Mutations in an antibody Fv designed against a FeoA-like protein

The target is a bacterial ferrous iron transporter FeoA-like domain-containing protein.

Target sequence: MIPLSMVEKGKKVKVLRFRGGKGLEARLQNLGIMQGAVLTVINNSGGPVIVSRDNSRIVLGKGISHKVIVEYI

Starting Fv, numbered sequentially along each chain: VH: QVQLVQSGAEVKKPGSSVKVSCKASGGSFSESIFSWVRQAPGQGLEWMGGIILDFRIINYAQKFQGRVTITADESTSTAYMELSSLRSEDTAVYYCARLEYLYNTIKEIWGQGTMVTVSS VL: DIQMTQSPSTLSASVGDRVTITCRASRDIKPTLAWYQQKPGKAPKLLIYLASRLESGVPSRFSGSGSGTEFTLTISSLQPDDFATYYCQQTDSNGISTFGGGTKVEIK

Modelled complex:
């Protein structure tokens, strides 16, 4: 398991867990980023991480992408 | 500077237990992953288990399931590994390792090792 | 738990040689594989993580590659400081890790 902030462009990952409090977890879940969600990293150039979920794009800031724990699929 | 200081060497009799401590200084203790790795004399590295503090997840290698207990005390920034029902083949150096995820990289620090000798 | 088979177990080489060490997983694995160097009496030192990412401060002559079931550590030009034992380590999605059996690199 690794933070989403470390995943390179073009890779698919599954969301495992969230680092941080329940408030952050709830906000991410409202964006469709919950345990078991499959994300494709569209861009990760060291700033915000852009992911695709079911063809919807979501922009995650550096701090937030560090708190989303994923695994490669 | 981040350091891991382990408890001192121990000599144990078969059937007893040992509890090794690993005190962390510096860094964010609660955001760390601690692993316990042992190495018998002249042998390779063997992962025993680990604790992911933020998520309160504890994992054990199948070989040690039922004999190893990994805990942590956030108030003292100390991780613990306890191995029970000791046998002579448990004679090894026991290491703790601390992993932190930085934004785009990792930081991994190892303790100095604790020799545990099991003899009758 | 995944089994990691590391080869060779011992390798004799001269300074300047290109050295390749292989780890094979018992099943297809994610690229959460690390390589460690260990010298006698010392704790292991991380060289490579995520199969191919060089740890800070590790010389660029070290590189890692591979995916699926086969992973390699390469030392492009062996230096005197590189005589040591090398281990691979895989970590699964549950956080359970397995080390390879090790490769001792000795001076020829």
């Amino acid at each position: 398991m690794i933070p989403l902030s470390m995943v390179e462009k073009g890779k698919k990952v599954k969301v495992l867990r969230f680092r941080g409090g329940k408030g952050l977890e709830a906000r991410l879940q409202n964006l469709g980023i919950m345990q078991g969600a499959v994300l494709t990293v569209i861009n990760n150039s060291g700033g915000p991480v852009i992911v695709s979920r079911d063809n919807s794009r979501i922009v995650l800031g550096k701090g937030i992408s560090h708190k989303v724990i994923v695994e490669y699929i | 500077q981040v350091q891991l200081v382990q408890s001192g060497a121990e000599v144990k009799k078969p059937g007893s237990s040992v509890k090794v401590s690993c005190k962390a200084s510096g860094g964010s203790f609660s955001e760390s992953i601690f692993s316990w790795v042992r190495q018998a004399p002249g042998q390779g590295l063997e992962w025993m288990g680990g604790i992911i503090l933020d998520f309160r997840i504890i994992n054990y290698a199948q070989k040690f399931q039922g004999r190893v207990t990994i805990t942590a005390d956030e108030s003292t920034s100390t991780a613990y590994m306890e191995l029970s029902s000791l046998r002579s083949e448990d004679t090894a150096v026991y290491y703790c390792a601390r992993l932190e995820y930085l934004y785009n990289t990792i930081k991994e620090i190892w303790g100095q090792g604790t020799m545990v000798t099991v003899s009758s | 738990d995944i089994q990691m088979t590391q080869s060779p177990s011992t390798l004799s080489a001269s300074v300047g040689d290109r050295v390749t060490i292989t780890c094979r997983a018992s099943r297809d694995i994610k690229p959460t594989l690390a390589w460690y160097q260990q010298k006698p009496g010392k704790a292991p030192k991380l060289l490579i993580y995520l199969a191919s990412r060089l740890e800070s401060g590790v010389p660029s002559r070290f590189s890692g590659s591979g995916s699926g079931t086969e992973f390699t550590l390469t030392i492009s030009s062996l230096q005197p400081d590189d005589f040591a034992t090398y281990y691979c380590q895989q970590t699964d999605s549950n956080g359970i890790s397995t080390f390879g059996g090790g490769t001792k690199v000795e001076i020829k």

All structures and effects on binding are computational predictions, not measurements.

The first mutant carries VH Y101M, in CDR-H3. Tyr101 packs against target Ile2, Pro3 and Met6, hydrogen-bonds to the backbone of target Met1, and bonds through its own backbone to target His66. The predicted effect on binding is strongly negative, and the starting design remains the baseline. The mutant cannot be placed reliably on the target. A flexible methionine probably supports this hydrophobic patch less well than a broad, rigid ring.

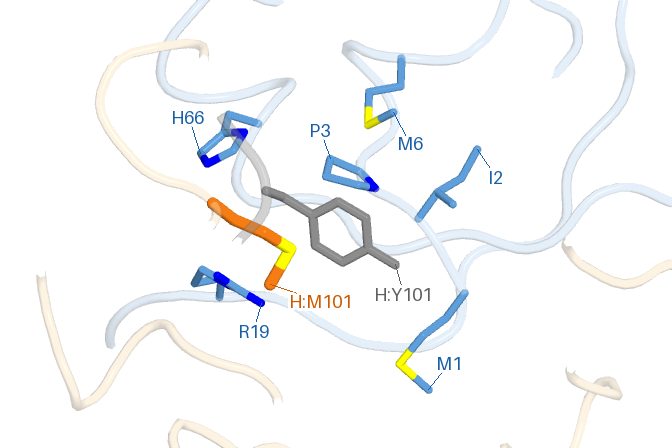
VH Y101M overlaid on the baseline pose near target Met1, Ile2, Pro3, Met6 and His66, with the old side chain gray, the new one orange and target residues blue. These views use one predicted model apiece and draw its polar contacts as dashes; some don't hold up in repeat predictions, and the text doesn't count them.

VH K107R changes a CDR-H3 lysine that has no consistent contact with the target. Carrying it, the binder is expected to attach more firmly, and this mutant becomes the baseline. Arg107 makes no consistent contact either, and VL Tyr49 loses its packing against target Met6, so the contacts do not explain the gain.

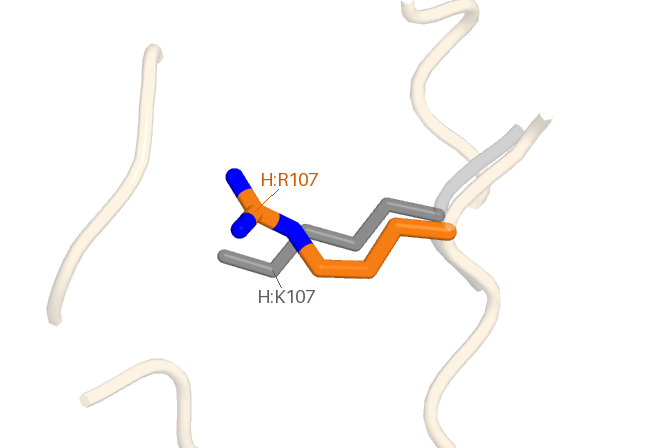
VH K107R, with no target residue close enough to be drawn.

VL L50T replaces a CDR-L2 leucine that rests against target Ile2. For this variant, predicted affinity declines sharply, and the mutation is discarded. No dependable pose emerges. Threonine is shorter and more polar, and may be unable to cover the isoleucine as leucine does.

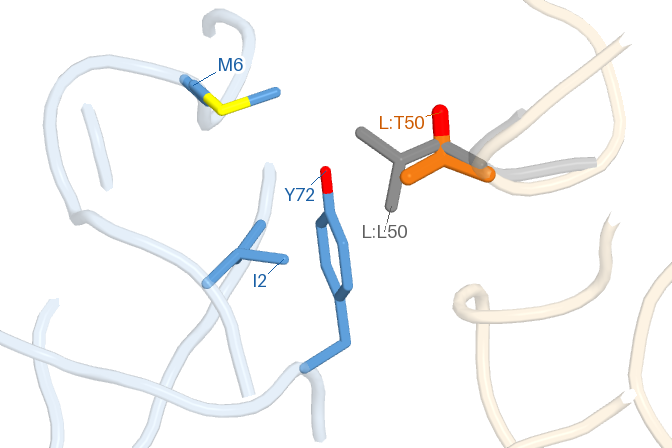
VL L50T overlaid on the baseline pose near target Ile2, Met6 and Tyr72.

The next mutant combines VH Y103Q and I106W in CDR-H3. Tyr103 packs against target Ser5, Lys62 and His66, bonds through its backbone to target Ser5, and hydrogen-bonds to the backbone of target Gly47. Ile106 lies against target Met6. Applied to this binder, the pair is predicted to be highly detrimental, and neither is kept. The binding mode becomes uncertain. Loss of the tyrosine ring, crowding by tryptophan, or both could be responsible.

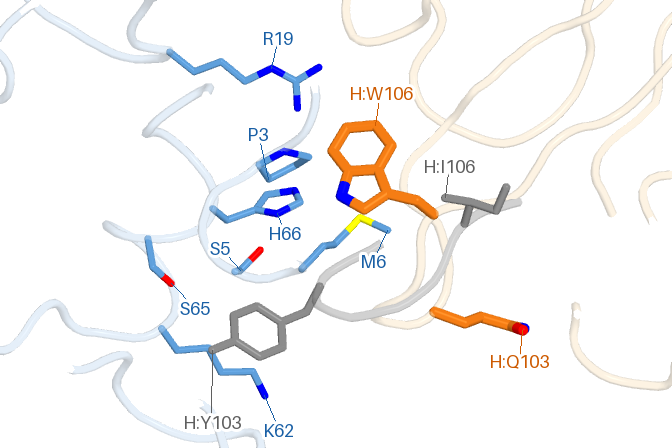
VH Y103Q and I106W overlaid on the baseline pose near target Ser5, Met6, Lys62 and His66.

The binder is next altered by VH L102S and Y103L. Leu102 only grazes target Met6 and His66, while Tyr103 reaches from target Ser5 to Gly47, Lys62 and His66. The modelled grip is greatly loosened, and the baseline stands. Again there is no reliable pose. Leucine lacks both the ring and the hydroxyl of tyrosine, and serine at 102 may also unsettle the loop.

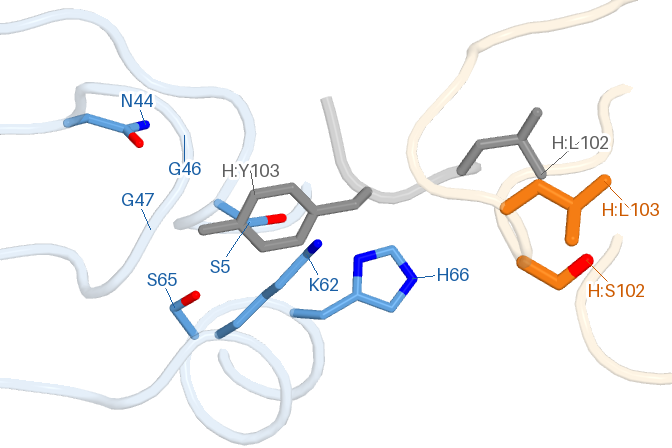
VH L102S and Y103L overlaid on the baseline pose near target Ser5, Gly47, Lys62 and His66.

VH E31Y, in CDR-H1, is paired with VL R53F, in CDR-L2. Glu31 has only slight contact with target Arg19, whereas Arg53 forms a salt bridge with target Glu8 and a hydrogen bond to the backbone of target Met6. The computed effect on binding is strongly negative, and both are dropped. The complex cannot be modelled with confidence. Phenylalanine can make neither of the arginine's polar bonds, a plausible cause, although a contribution from Tyr31 cannot be excluded.

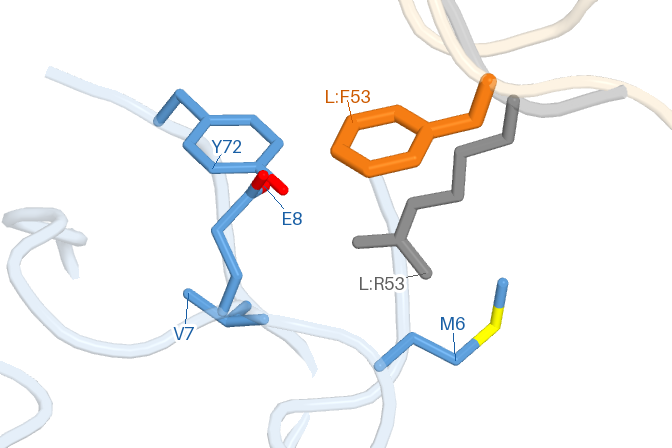
VL R53F overlaid on the baseline pose near target Met6, Val7, Glu8 and Tyr72.

Another mutant joins VH Y103L to VL S93M. Tyr103 lies against target Ser5, Lys62 and His66, and Ser93, in CDR-L3, hydrogen-bonds to target Glu71. With these mutations, the binder is expected to attach less firmly, so neither is retained. Leu103 keeps only the packing on target His66, and Met93 touches Glu71 without a hydrogen bond. New contacts elsewhere, including a bond from VH Asn104 to target Lys62, apparently fail to compensate. Every mutant lacking Tyr103 fares worse, though each carries a second change.

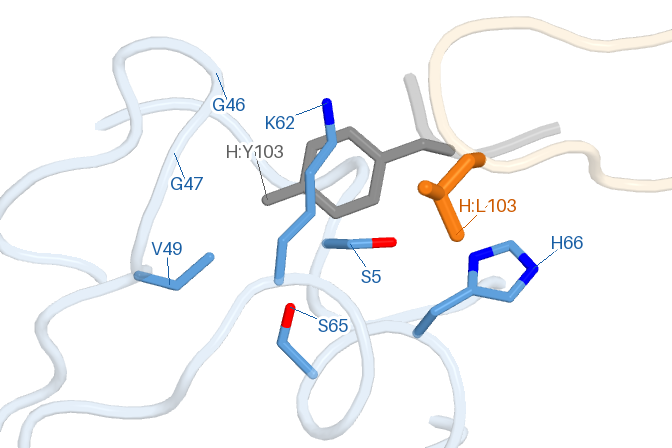
VH Y103L near target Ser5, Gly47, Lys62 and His66.

VH D54E, in CDR-H2, is introduced with VL G95Y, in CDR-L3. Asp54 forms a salt bridge with target Arg19, and Gly95 has no lasting contact. For this variant, predicted affinity improves, and both mutations enter the baseline. The longer Glu54 keeps the salt bridge and also packs against the arginine, while Tyr95 packs against target Met1. Either added contact could account for the gain.

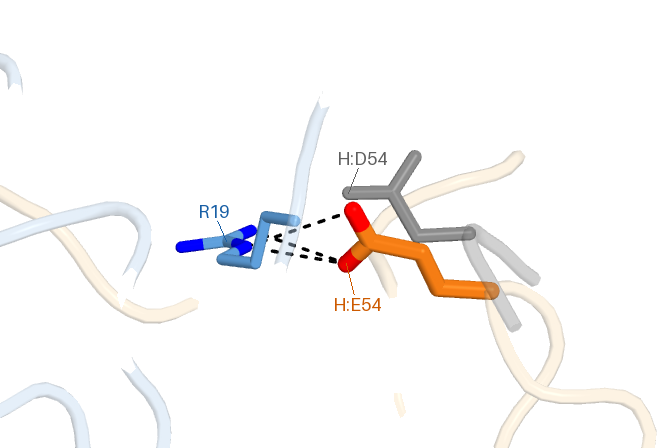
VH D54E beside target Arg19.

VH Y101F is combined with VL T91S. Tyr101 covers target Ile2, Pro3 and Met6 and bonds to the backbone of target Met1, while Thr91, in CDR-L3, makes no persistent contact. Together they are predicted to be beneficial for binding, and both are carried forward. Phe101 retains the packing and its backbone bond to target His66 but loses the bond to Met1. Ser91 remains out of contact, while VL Ser93 and Tyr95 both gain hydrogen bonds to the Met1 backbone, and Ser93 now packs on target Glu71. The hydroxyl at VH 101 thus seems dispensable when CDR-L3 takes over its partner, but the two mutations cannot be credited separately.

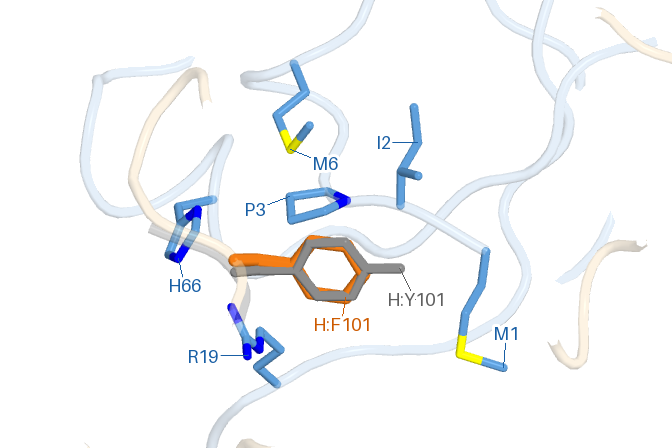
VH Y101F near target Met1, Ile2, Pro3, Met6 and His66.

VH E54A shortens the glutamate that packs against and forms a salt bridge with target Arg19. The binder's predicted grip is loosened, and Glu54 stays. Ala54 scarcely reaches the arginine, and VH Ile52 loses contact with target Met1. VH Glu31 takes up a salt bridge with Arg19 and VH Phe55 packs against it, but this seems an incomplete substitute for an acid at 54.

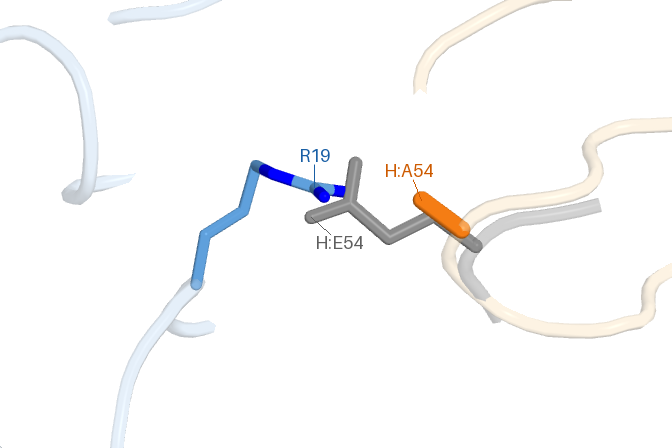
VH E54A beside target Arg19.

VL Y49F changes a framework residue that brushes target Met6, and the accompanying VL E55L changes a CDR-L2 residue without stable contact. The predicted effect on binding is about neutral, and the baseline is unchanged. Neither new side chain engages the target consistently, which suggests that these peripheral positions contribute little.

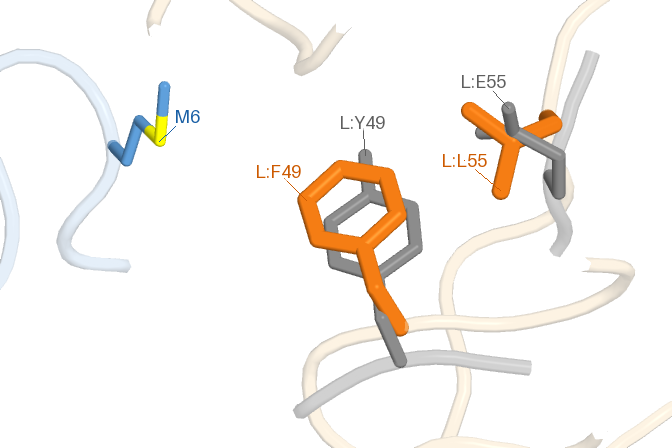
VL Y49F and E55L, shown with target Met6.

The next mutant carries VH I52N and VL P31N. Ile52, in CDR-H2, packs against target Met1, and Pro31, in CDR-L1, against target Tyr72. The binder is expected to attach far less firmly, and both are rejected. Asn31 still touches Tyr72, but Asn52 loses its contact, and the bonds from VL Ser93 and Tyr95 to the Met1 backbone disappear. Disruption around the target's N-terminus is a likely cause, although losing the rigid proline may also matter.

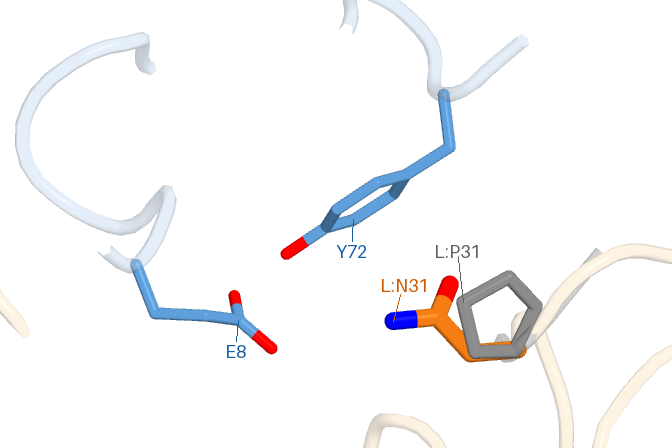
VL P31N near target Glu8 and Tyr72.

VH I52R changes the same isoleucine beside target Met1, this time alone. Computed affinity declines sharply, and Ile52 is retained. Arg52 packs on Met1 and bonds to its backbone, but brings a positive charge close to target Arg19. VL Ser93 loses its bond to Met1, and VH Tyr103 loses its packing on target Ser5 and its bond to target Gly47. Repulsion and extra length may both displace the binder. Together with the asparagine mutant, this suggests that the position suits a compact hydrophobic residue.

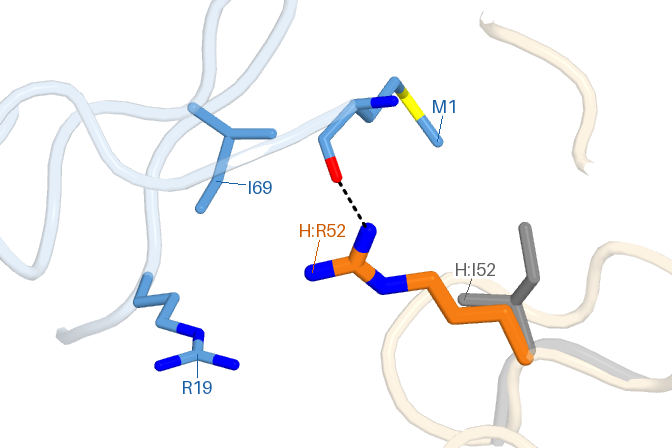
VH I52R near target Met1, Arg19 and Ile69.

VH F101L is paired with VH N104T in CDR-H3. Phe101 packs on target Ile2, Pro3 and Met6 and bonds through its backbone to target His66, while Asn104 skims target Ser5 and Met6. The pair is predicted to be detrimental to binding and is not adopted. Leu101 packs only on Pro3, its backbone bonds to target Arg19 instead, and VH Ile52 loses target Met1. Thr104 remains marginal, so the missing ring is the likelier cause.

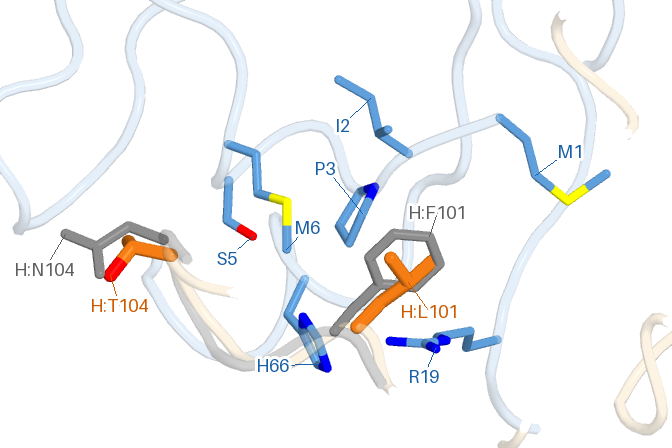
VH F101L and N104T near target Ile2, Pro3, Ser5, Met6, Arg19 and His66.

The binder is next altered by VH E31I and F101P. Glu31 lightly touches target Arg19, and Phe101 spans target Ile2, Pro3 and Met6. The modelled grip is greatly loosened, and the baseline is kept. Ile31 makes no stable contact, Pro101 retains only Pro3, and VH Ile52 again loses target Met1. Proline offers little surface and no backbone NH, which may explain the reduced packing and the lost bond to target His66, though Ile31 could share the blame.

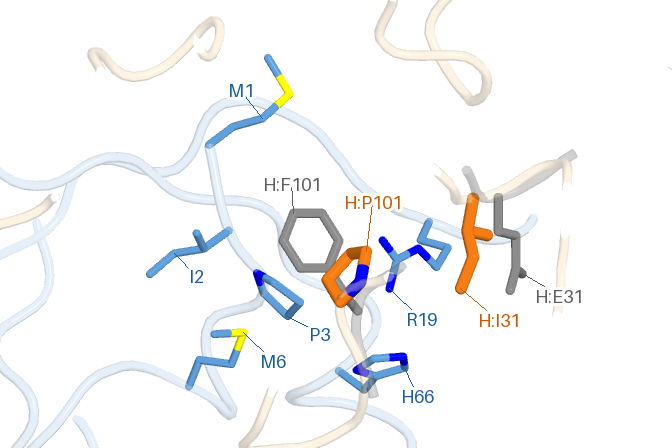
VH E31I and F101P near target Ile2, Pro3, Met6, Arg19 and His66.

VH E54Y is combined with VL Y95D. Glu54 pairs with target Arg19, and Tyr95 both packs on target Met1 and bonds to its backbone. The predicted effect on binding is negative, and neither is kept. Tyr54 packs on Arg19 and bonds to the backbone of target Gly20, leaving the salt bridge to VH Glu31. Asp95 keeps the bond to Met1 but not the packing, and VL Ser93 loses its own bond there. Each replacement preserves only part of the original interaction, which probably accounts for the decline.

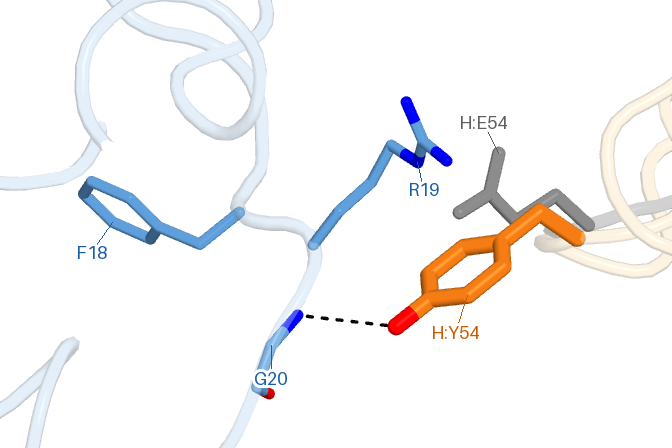
VH E54Y near target Phe18, Arg19 and Gly20.

VL P31K and Y95P change the residues that rest against target Tyr72 and Met1, respectively. Carrying them, the binder is expected to attach less firmly, and the baseline stands. The Fv adopts a different pose, with Lys31 packing on target Asn30 and sharing a backbone hydrogen bond with it, and Pro95 just reaching target Arg57. The shift suggests that one or both original residues help to fix the binder's orientation.

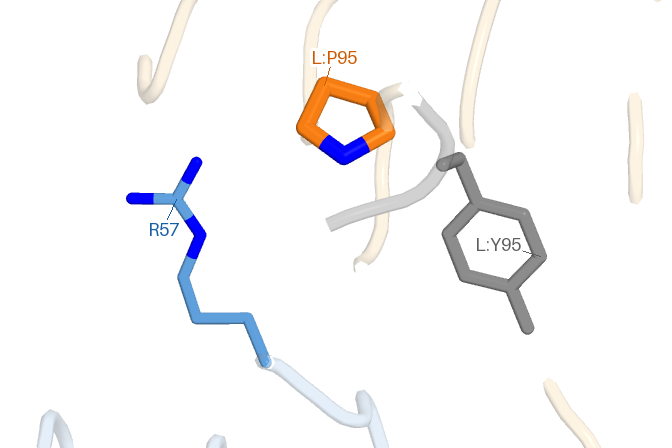
VL Y95P near target Arg57, with the previous binder overlaid on the mutant's pose.

VH E54W and F55Y alter neighbouring CDR-H2 residues. Glu54 forms the salt bridge with target Arg19, and Phe55 packs against target Met1, Arg17 and Ile69. For this variant, predicted affinity declines steeply, and both are discarded. Trp54 packs on Arg19 without pairing with its charge, and a salt bridge from VH Glu31 again appears insufficient. Tyr55 loses Ile69, perhaps because its hydroxyl is poorly suited to that nonpolar contact.

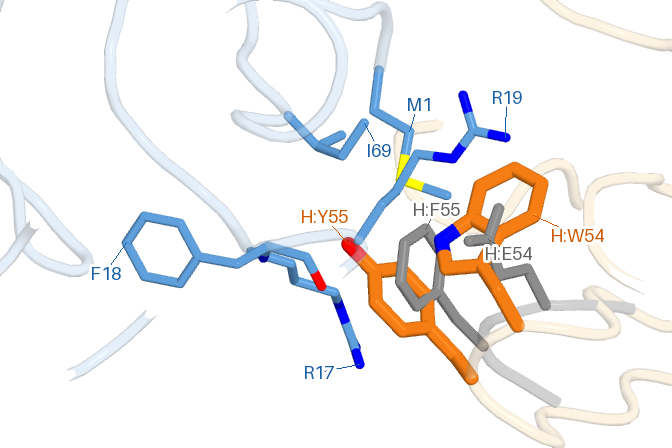
VH E54W and F55Y near target Met1, Arg17, Arg19 and Ile69.

The best design carries VH D54E, Y101F and K107R with VL T91S and G95Y. It is predicted to bind far better than the starting Fv, and its interface is modelled with moderate confidence.

Final Fv: VH: QVQLVQSGAEVKKPGSSVKVSCKASGGSFSESIFSWVRQAPGQGLEWMGGIILEFRIINYAQKFQGRVTITADESTSTAYMELSSLRSEDTAVYYCARLEFLYNTIREIWGQGTMVTVSS VL: DIQMTQSPSTLSASVGDRVTITCRASRDIKPTLAWYQQKPGKAPKLLIYLASRLESGVPSRFSGSGSGTEFTLTISSLQPDDFATYYCQQSDSNYISTFGGGTKVEIK

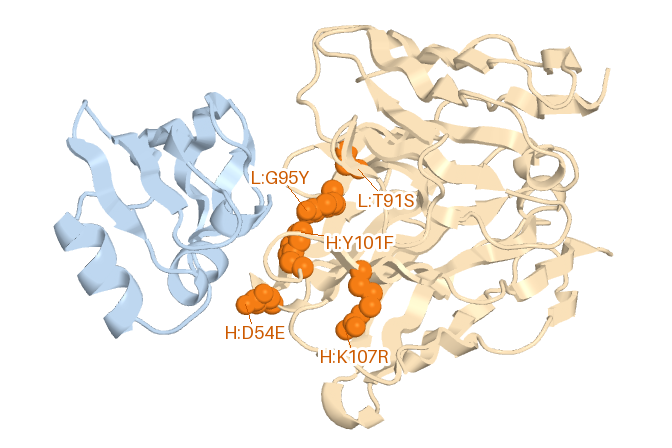
The final complex, with the target pale blue, the binder pale orange and side chains that differ from the start as orange spheres.

The predictions favor a binder that surrounds the target's N-terminal segment with hydrophobic and aromatic side chains. These are a ring at VH 101 over target Ile2, Pro3 and Met6, isoleucine at VH 106 against Met6, and VH Ile52, VH Phe55 and VL Tyr95 around Met1. Tyrosine is preferred at VH 103, where it reaches target Ser5, Gly47, Lys62 and His66. Complementary charges flank this core, with an acid at VH 54 for target Arg19 and arginine at VL 53 for target Glu8. VL Ser93 bonds to target Met1 and Glu71, and VL Lys30 and Pro31 hold target Tyr72. Leucine at VL 50 and arginine at VH 107 are also favored, although neither makes a prominent contact in the final model.

The predictions argue against non-aromatic residues at VH 101 or 103, polar or positive residues at VH 52, threonine at VL 50, and neutral replacements for either salt bridge. Much of this evidence comes from double mutants, so the preferences are clearest where a single mutation was tested, at VH 52, 54, 101 and 107 and at VL 50.